Mutating a minibinder against a T9SS type A sorting domain-containing protein

The target is a T9SS type A sorting domain-containing protein from Ignavibacteria.

Target sequence: MNQPYSGSSYCSDHLGVLTYLKDGVLDVDAESSVYPDEFKLFQNYPNPFNPETMIEYTVPSIVSNITAFVQLKVYDSLGNEIATLVNEDKSAGNYEVRFDGTSLPSGIYFYKLIAGNYSETKKMMLIK

Starting binder sequence: GSIVFTGKDGDNPLELTITFEEDDTYEATFEITYNGKTYEATAELEKDDDDDDETESKIYNKAIKTAREIVKAIIAANQ

In silico complex, binder last:
Amino acid sequence: MNQPYSGSSYCSDHLGVLTYLKDGVLDVDAESSVYPDEFKLFQNYPNPFNPETMIEYTVPSIVSNITAFVQLKVYDSLGNEIATLVNEDKSAGNYEVRFDGTSLPSGIYFYKLIAGNYSETKKMMLIK
Amino acid sequence: GSIVFTGKDGDNPLELTITFEEDDTYEATFEITYNGKTYEATAELEKDDDDDDETESKIYNKAIKTAREIVKAIIAANQ
């Protein structure tokens, strides 16, 4: 089978066709991309914090002008959601969000980055 | 759920959906709609059996990297 094709007439779950397309294209040198290539959640800083901290995360690039729906949520040690810091479509890039714990008691909190099935959770410590 | 990316390449609408097999998170299905045309592929993601056993987030990021290559190839083929 040596039939390359675009896809308008081909609806298949066979990777071989798409792999053939990729192999038929020249080896792509690593494009100099300023955009991240994966979702990533970073440890907050400062940690421990009082009363503010910064949370950094990345949203990967697929191609320009494409977005993913991203959420960043904060939970207390009992698992109750206490804040949503991000809840919107995000383009590729590095992001920082401030979390203000002024009204919260000292303790351990968790923050979770979510995009569809992707999720990553880290903990942070508020010490007043 | 799935990982979904939506938007455009220039003025051409683009949607990418990555779905993972229920019994094998290392098998992913990619559905791409580009300017009204639909493309599908399935791939087995490469296991990275390093010292820290792989979290689901790392597996999902591998699928995203594979999807990026597929989408770029589709766009190039339609230029």
């Amino acid at each position: 089978m040596n039939q390359p094709y675009s896809g308008s007439s081909y609806c298949s779950d066979h990777l071989g066709v798409l792999t053939y397309l990729k192999d038929g294209v020249l080896d792509v040198d690593a494009e100099s991309s300023v955009y991240p290539d994966e979702f990533k959640l970073f440890q907050n800083y400062p940690n421990p914090f009082n009363p503010e901290t910064m949370i950094e995360y990345t949203v990967p690039s697929i191609v320009s002008n494409i977005t993913a729906f991203v959420q960043l949520k904060v939970y207390d040690s009992l698992g109750n959601e206490i804040a949503t810091l991000v809840n919107e479509d995000k383009s590729a890039g590095n992001y920082e969000v401030r979390f203000d714990g002024t009204s919260l008691p000292s303790g351990i909190y968790f923050y979770k980055l979510i995009a569809g099935n992707y999720s990553e959770t880290k903990k942070m410590m508020l010490i007043k | 759920g799935s990982i979904v990316f939506t938007g455009k390449d220039g003025d051409n609408p683009l949607e990418l959906t990555i779905t993972f097999e229920e019994d094998d998170t290392y098998e992913a299905t990619f559905e791409i709609t580009y300017n009204g045309k639909t493309y599908e592929a399935t791939a087995e993601l490469e296991k990275d059996d390093d010292d820290d056993d792989e979290t689901e987030s790392k597996i999902y990021n591998k699928a995203i990297k594979t999807a990026r290559e597929i989408v770029k190839a589709i766009i190039a083929a339609n230029q």

Every structure and binding effect described here is a computational prediction, not a measurement.

The first candidate changes isoleucine 3 to methionine in the binder's first strand, where Ile3 grazes the target's Ala115, Asn117 and Tyr118. It ranks far worse than the starting design, which remains the incumbent, meaning the best design so far. The mutant cannot be placed reliably on the target. Isoleucine is branched at the beta carbon and suits a strand, so flexible methionine may support this segment less well.

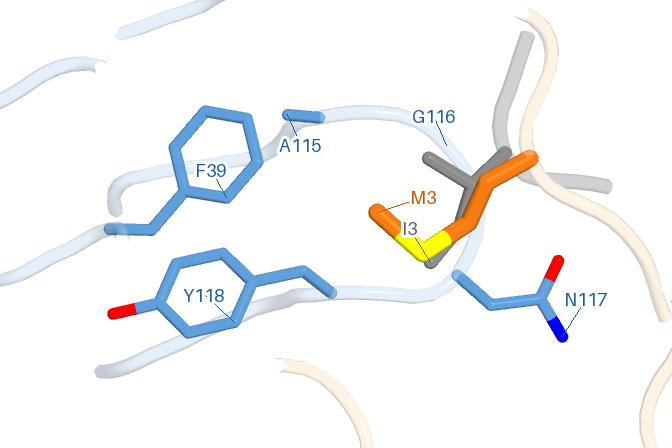
Isoleucine 3 to methionine, with the old side chain in gray, the new one in orange, and target residues Phe39 and Ala115 through Tyr118 in blue. Here and below, any dashes link polar atoms that lie close in one sampled model; the text goes by what most predictions agree on, which may be fewer bonds.

In the binder's second strand, leucine 16 to tryptophan replaces a side chain that rests against the target's Ile62. The mutation is predicted to be very damaging, and no convincing binding arrangement emerges. The large indole ring probably cannot fit the space that leucine fills.

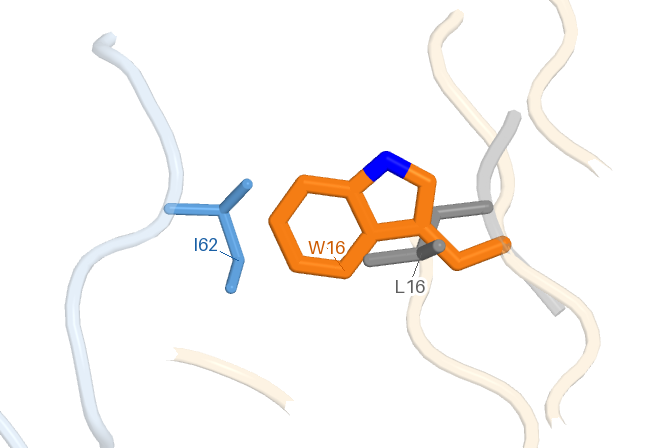
Leucine 16 to tryptophan beside target Ile62, with the variant laid onto the incumbent's pose.

Lysine 8 to asparagine alters a binder loop residue whose backbone hydrogen bonds to the backbone of the target's Asn65. This is predicted to be tolerated, with no gain, so the incumbent stays. The binder shifts, but Asn8 keeps the bond, which suggests that the main chain matters more here than the side chain.

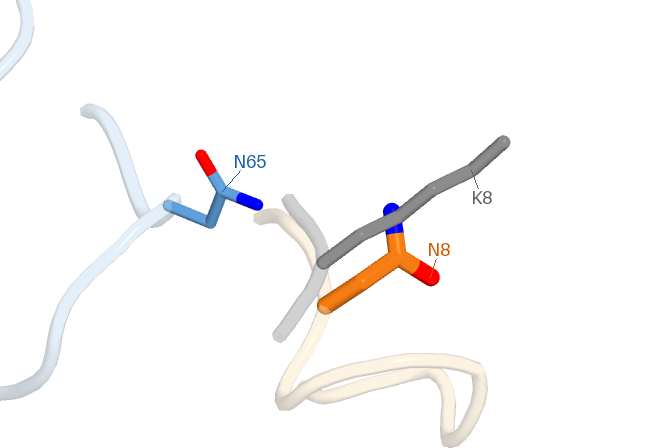
Lysine 8 to asparagine, shown with target Asn65.

On the binder's helix, lysine 65 to methionine removes a positive charge that only brushes the target's Asp37 and Glu38. The change is predicted to destabilize the complex severely, leaving the binder's position uncertain. Lysine may attract that acidic pair even without close contact, which neutral methionine cannot do.

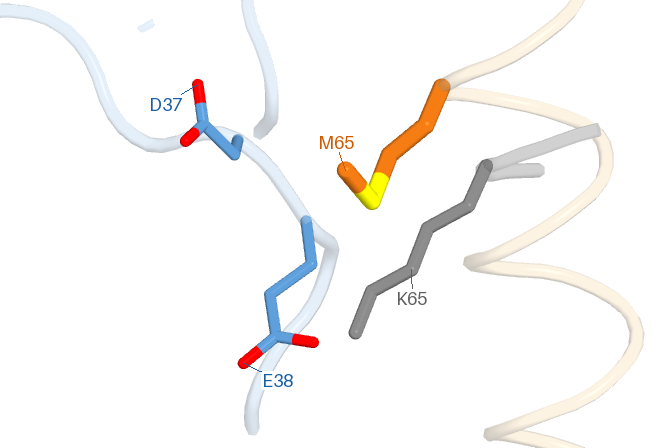
Lysine 65 to methionine near target Asp37 and Glu38.

The next candidate changes glycine 7 to phenylalanine in a binder loop that lightly touches the target's Asn65 and Ile66. It is expected to hurt badly, and it yields no dependable model of the complex. Gly7 lies between the binder's Thr6 and Lys8, which both bond to the target's backbone. A bulky ring may crowd that pairing, or the loop may need backbone angles that come easily only to glycine.

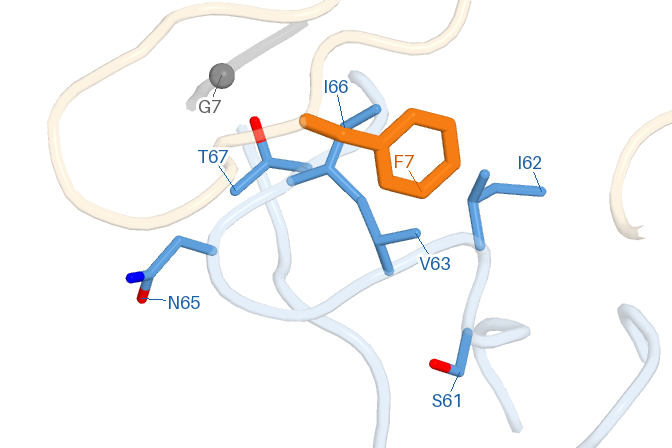
Glycine 7 to phenylalanine, overlaid on the incumbent's pose, among target residues including Ile62, Asn65, Ile66 and Thr67.

Tyrosine 60 to phenylalanine takes the hydroxyl off a binder helix residue that lies against the target's Asn117 and Tyr118. The candidate ranks worse. Phe60 keeps both neighbors and adds the target's Phe39, but the binder moves. Its Ile3 now meets target Ala115 and Gly116, while its Phe5 loses target Pro60 and its Ile64 loses target Phe39. A polar tip at position 60 may help seat the helix beside Asn117.

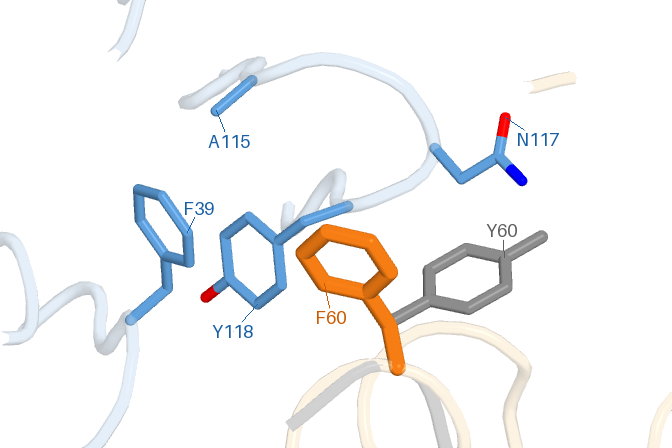
Tyrosine 60 to phenylalanine with target Phe39, Ala115, Asn117 and Tyr118.

Farther along the binder's helix, alanine 73 to asparagine changes a residue with no consistent target contact. The mutation is predicted to be harmless but no improvement, and it is not kept. Asn73 also finds no lasting partner, which probably accounts for the indifference. The binder shifts and its Lys65 gains a salt bridge to the target's Glu38, without a net benefit.

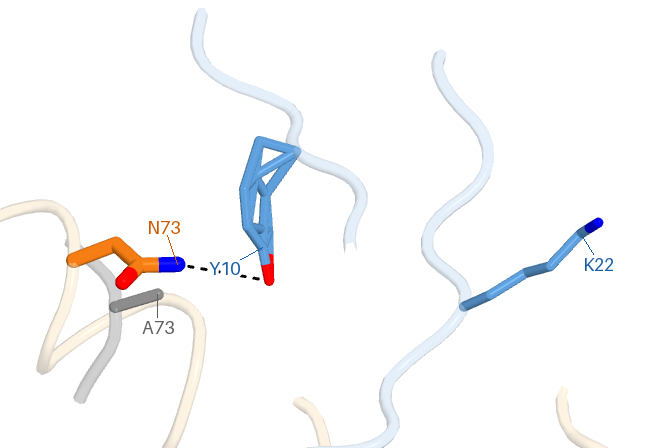
Alanine 73 to asparagine, drawn with target Tyr10 and Lys22.

Phenylalanine 20 to tryptophan enlarges a ring in the binder's second strand that just reaches the target's Asn117. It ranks about level with the incumbent, which stays in place. Trp20 makes no persistent target contact, so the original light touch seems to contribute little in this design.

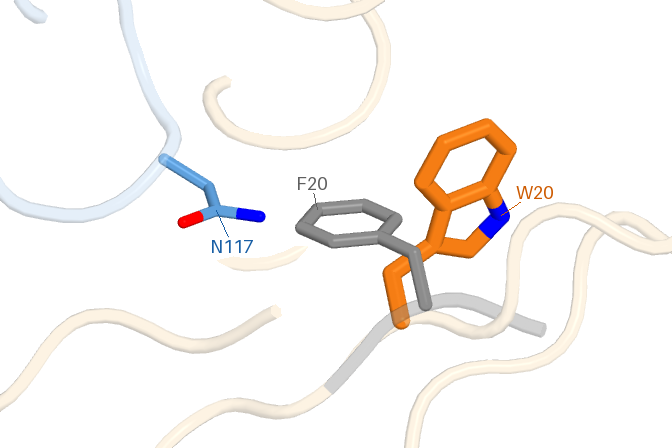
Phenylalanine 20 to tryptophan near target Asn117.

Isoleucine 64 to valine trims a binder helix residue that nestles against the target's Phe39 and Pro60. This is predicted to be advantageous, and the candidate becomes the incumbent. Val64 holds the same contacts, while the binder's Phe20 now packs against target Asn117 and its Lys65 against target Asp37. The smaller side chain plausibly lets the surfaces settle closer while still covering the hydrophobic patch.

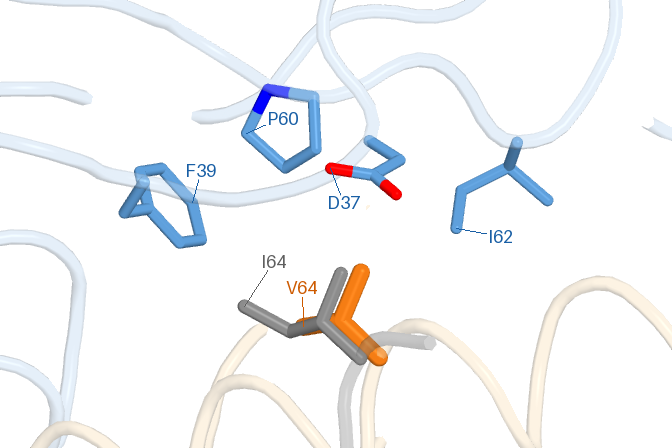
Isoleucine 64 to valine with target Asp37, Phe39, Pro60 and Ile62.

With Val64 carried forward, leucine 45 to glutamine changes a binder loop residue that has no regular partner on the target. The swap is predicted to be neutral and is not adopted. Gln45 does not engage the target either, and the loop apparently accepts a polar side chain as readily as a greasy one.

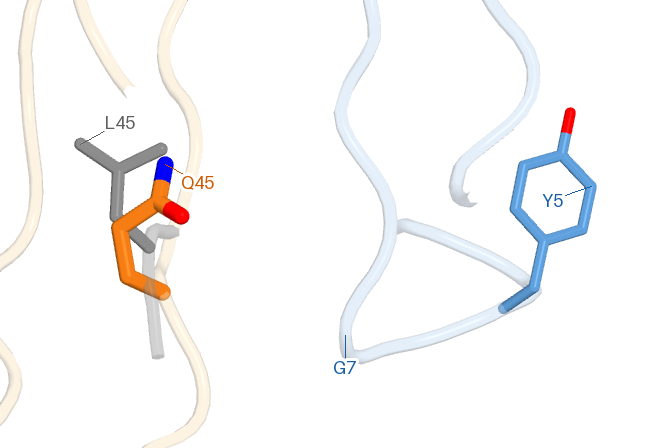
Leucine 45 to glutamine, shown with target Tyr5 and Gly7.

Valine 4 to glutamate puts a charge in the binder's first strand, where Val4 skims the target's Thr67, Ala68 and Phe69. The mutation is predicted to be harmful. Glu4 has the same faint contacts, although the binder sits differently. The contacts do not explain the loss, but glutamate favors strands less than valine does, which could unsettle this segment.

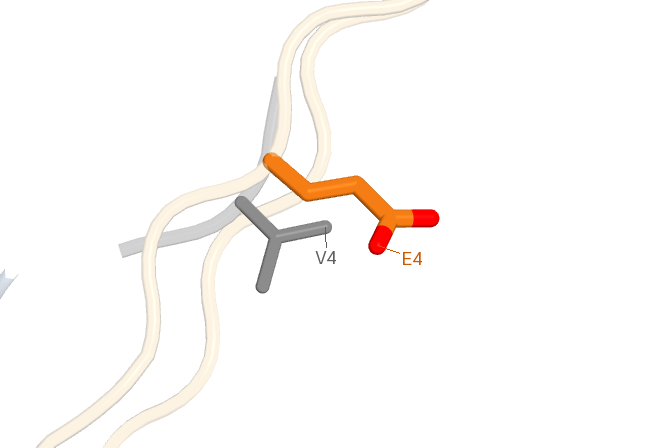
Valine 4 to glutamate, with no target residue close enough to be drawn.

In the binder's fourth strand, glutamate 44 to asparagine removes a charge from a position without sustained target contact. This candidate ranks far worse than the incumbent. The binder shifts, yet Asn44 has no steady partner either, so direct contacts offer no explanation. An effect on the binder's own fold is possible, since asparagine is a poor strand former.

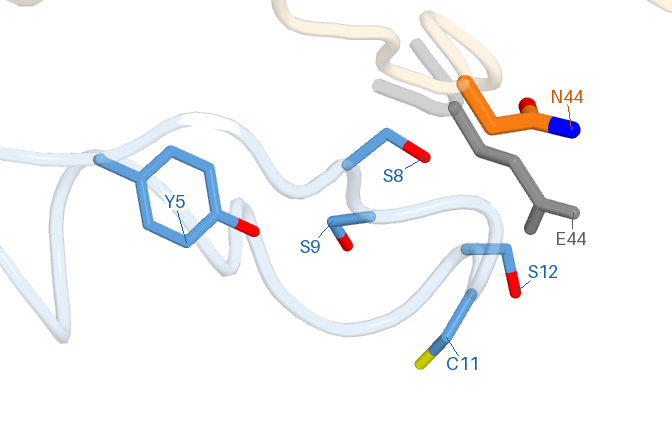
Glutamate 44 to asparagine with target Tyr5, Ser8, Ser9, Cys11 and Ser12.

Tyrosine 60 to arginine returns to the binder helix position that leans on the target's Asn117 and Tyr118. It is predicted to stabilize the complex, and it joins Val64 in the new incumbent. Arg60 preserves that packing and adds hydrogen bonds to the backbone and side chain of Asn117. The binder's Ile3 also settles against target Tyr118, though its Ser2 loses a backbone hydrogen bond to Asn117. Together with the phenylalanine result, this suggests that the site favors a packing surface ending in a hydrogen bond donor, with arginine placing its donors better than tyrosine does.

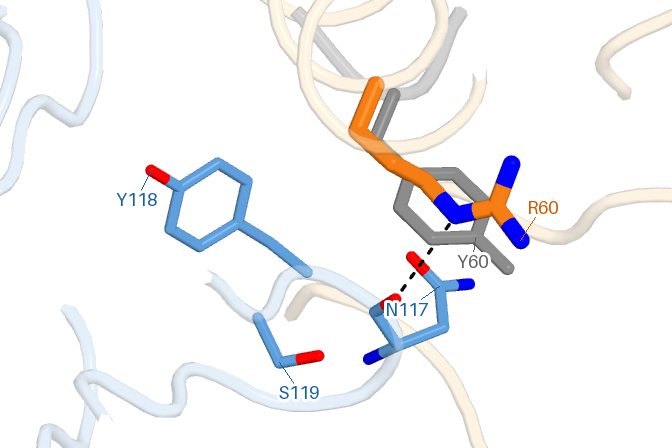
Tyrosine 60 to arginine beside target Asn117, Tyr118 and Ser119.

Arginine 68 to glutamine shortens a binder helix residue that hydrogen bonds to the backbones of the target's Asp37 and Ser61 and lies against Asp37 and Ile62. The change is predicted to be highly damaging, and no trustworthy placement of the binder remains. Glutamine can donate hydrogen bonds, but it probably lacks the reach and charge to bridge these separate target loops.

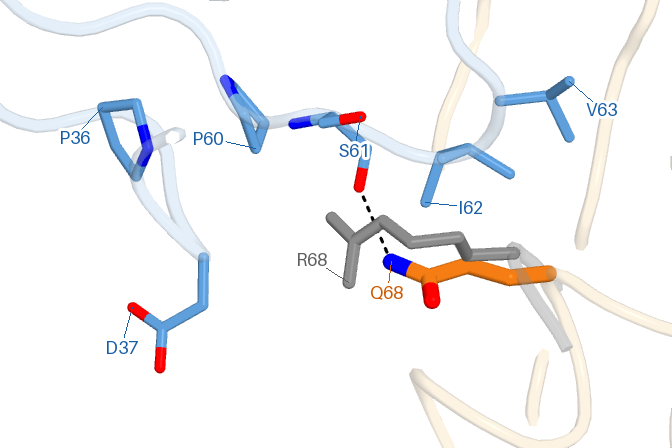
Arginine 68 to glutamine among target Pro36, Asp37 and Pro60 through Val63.

Next door on the binder's helix, glutamate 69 to methionine replaces a residue in contact with the target's Leu21. It is expected to hurt a great deal. The binder shifts, and Met69 meets the target's Val28 instead. The hydrophobic side chain may encourage a poorer arrangement, although this exchange of partners hardly explains so large a loss.

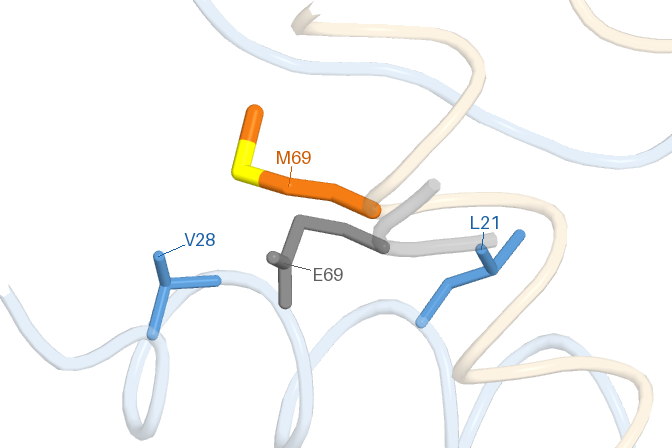
Glutamate 69 to methionine with target Leu21 and Val28.

Serine 2 to proline changes the binder's N-terminal loop, where Ser2 makes glancing contact with the target's Gly116 and Asn117. The mutation is predicted to be helpful, and this candidate takes over as the incumbent. Pro2 touches the same residues just as lightly, but the binder repositions. Its Gly1 gains a backbone-to-backbone hydrogen bond with target Asn117, while its Lys65 stops packing against target Asp37. Proline restricts the main chain and may hold the terminus in a shape suited to that bond.

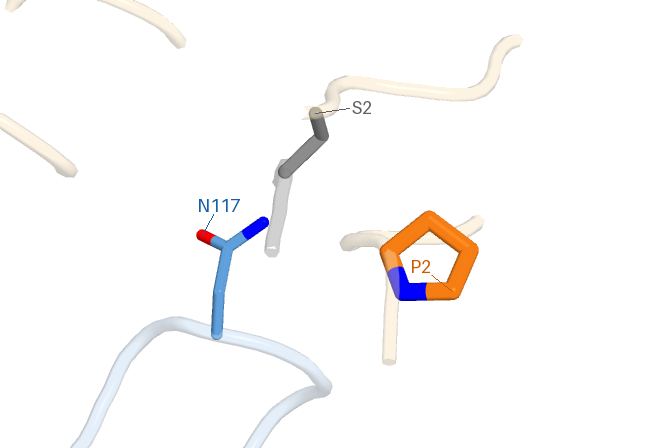
Serine 2 to proline near target Asn117.

The best design overall combines isoleucine 64 to valine, tyrosine 60 to arginine and serine 2 to proline. It ranks far better than the starting design, and its interface is predicted with confidence.

Final binder sequence: GPIVFTGKDGDNPLELTITFEEDDTYEATFEITYNGKTYEATAELEKDDDDDDETESKIRNKAVKTAREIVKAIIAANQ

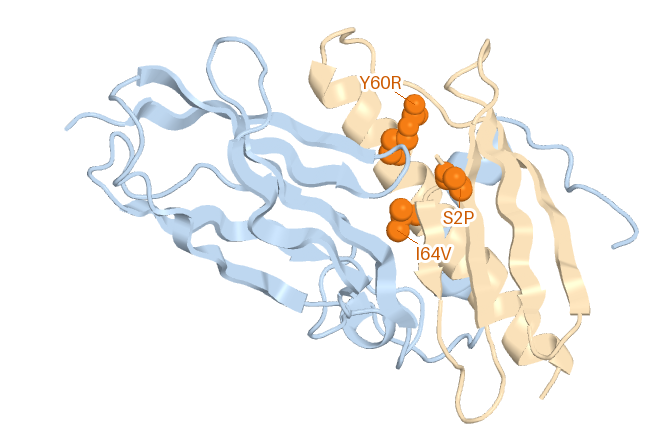
The whole final complex, with the target in pale blue, the binder in pale orange and the side chains that differ from the start as orange spheres.

The predictions favor a binder that covers the target's hydrophobic surface around Phe39, Pro60, Ile62 and Ile66 with closely fitted nonpolar side chains. The binder's Phe5 spans that patch, supported by Ile3, Leu14, Leu16, Val64 and Val71, while its Ile75 covers target Val63. Size and shape appear to matter: valine is preferred to isoleucine at binder position 64, leucine to tryptophan at 16, and isoleucine to methionine at 3.

Around that patch, the predictions favor hydrogen bonds to the target's backbone. The main chain of binder residues Gly1, Thr6 and Lys8 pairs with target Asn117, Thr67 and Asn65, respectively, and proline at 2, valine at 4 and glycine at 7 are the preferred residues tried along that stretch. The binder's helix does best with long, positively charged side chains: Arg60 at target Asn117 and Tyr118, Lys65 in a salt bridge with target Glu38, and Arg68 linking target Asp37 and Ser61.

The changes to avoid, by these predictions, are added bulk at binder positions 7 and 16, loss of beta branching at 3 and 4, a purely nonpolar ring at 60, and loss of the positive charge at 65 or 68. The binder's Glu44 and Glu69 are also best kept, for reasons their contacts leave unclear, whereas positions 8, 20, 45 and 73 each tolerate the substitution tried.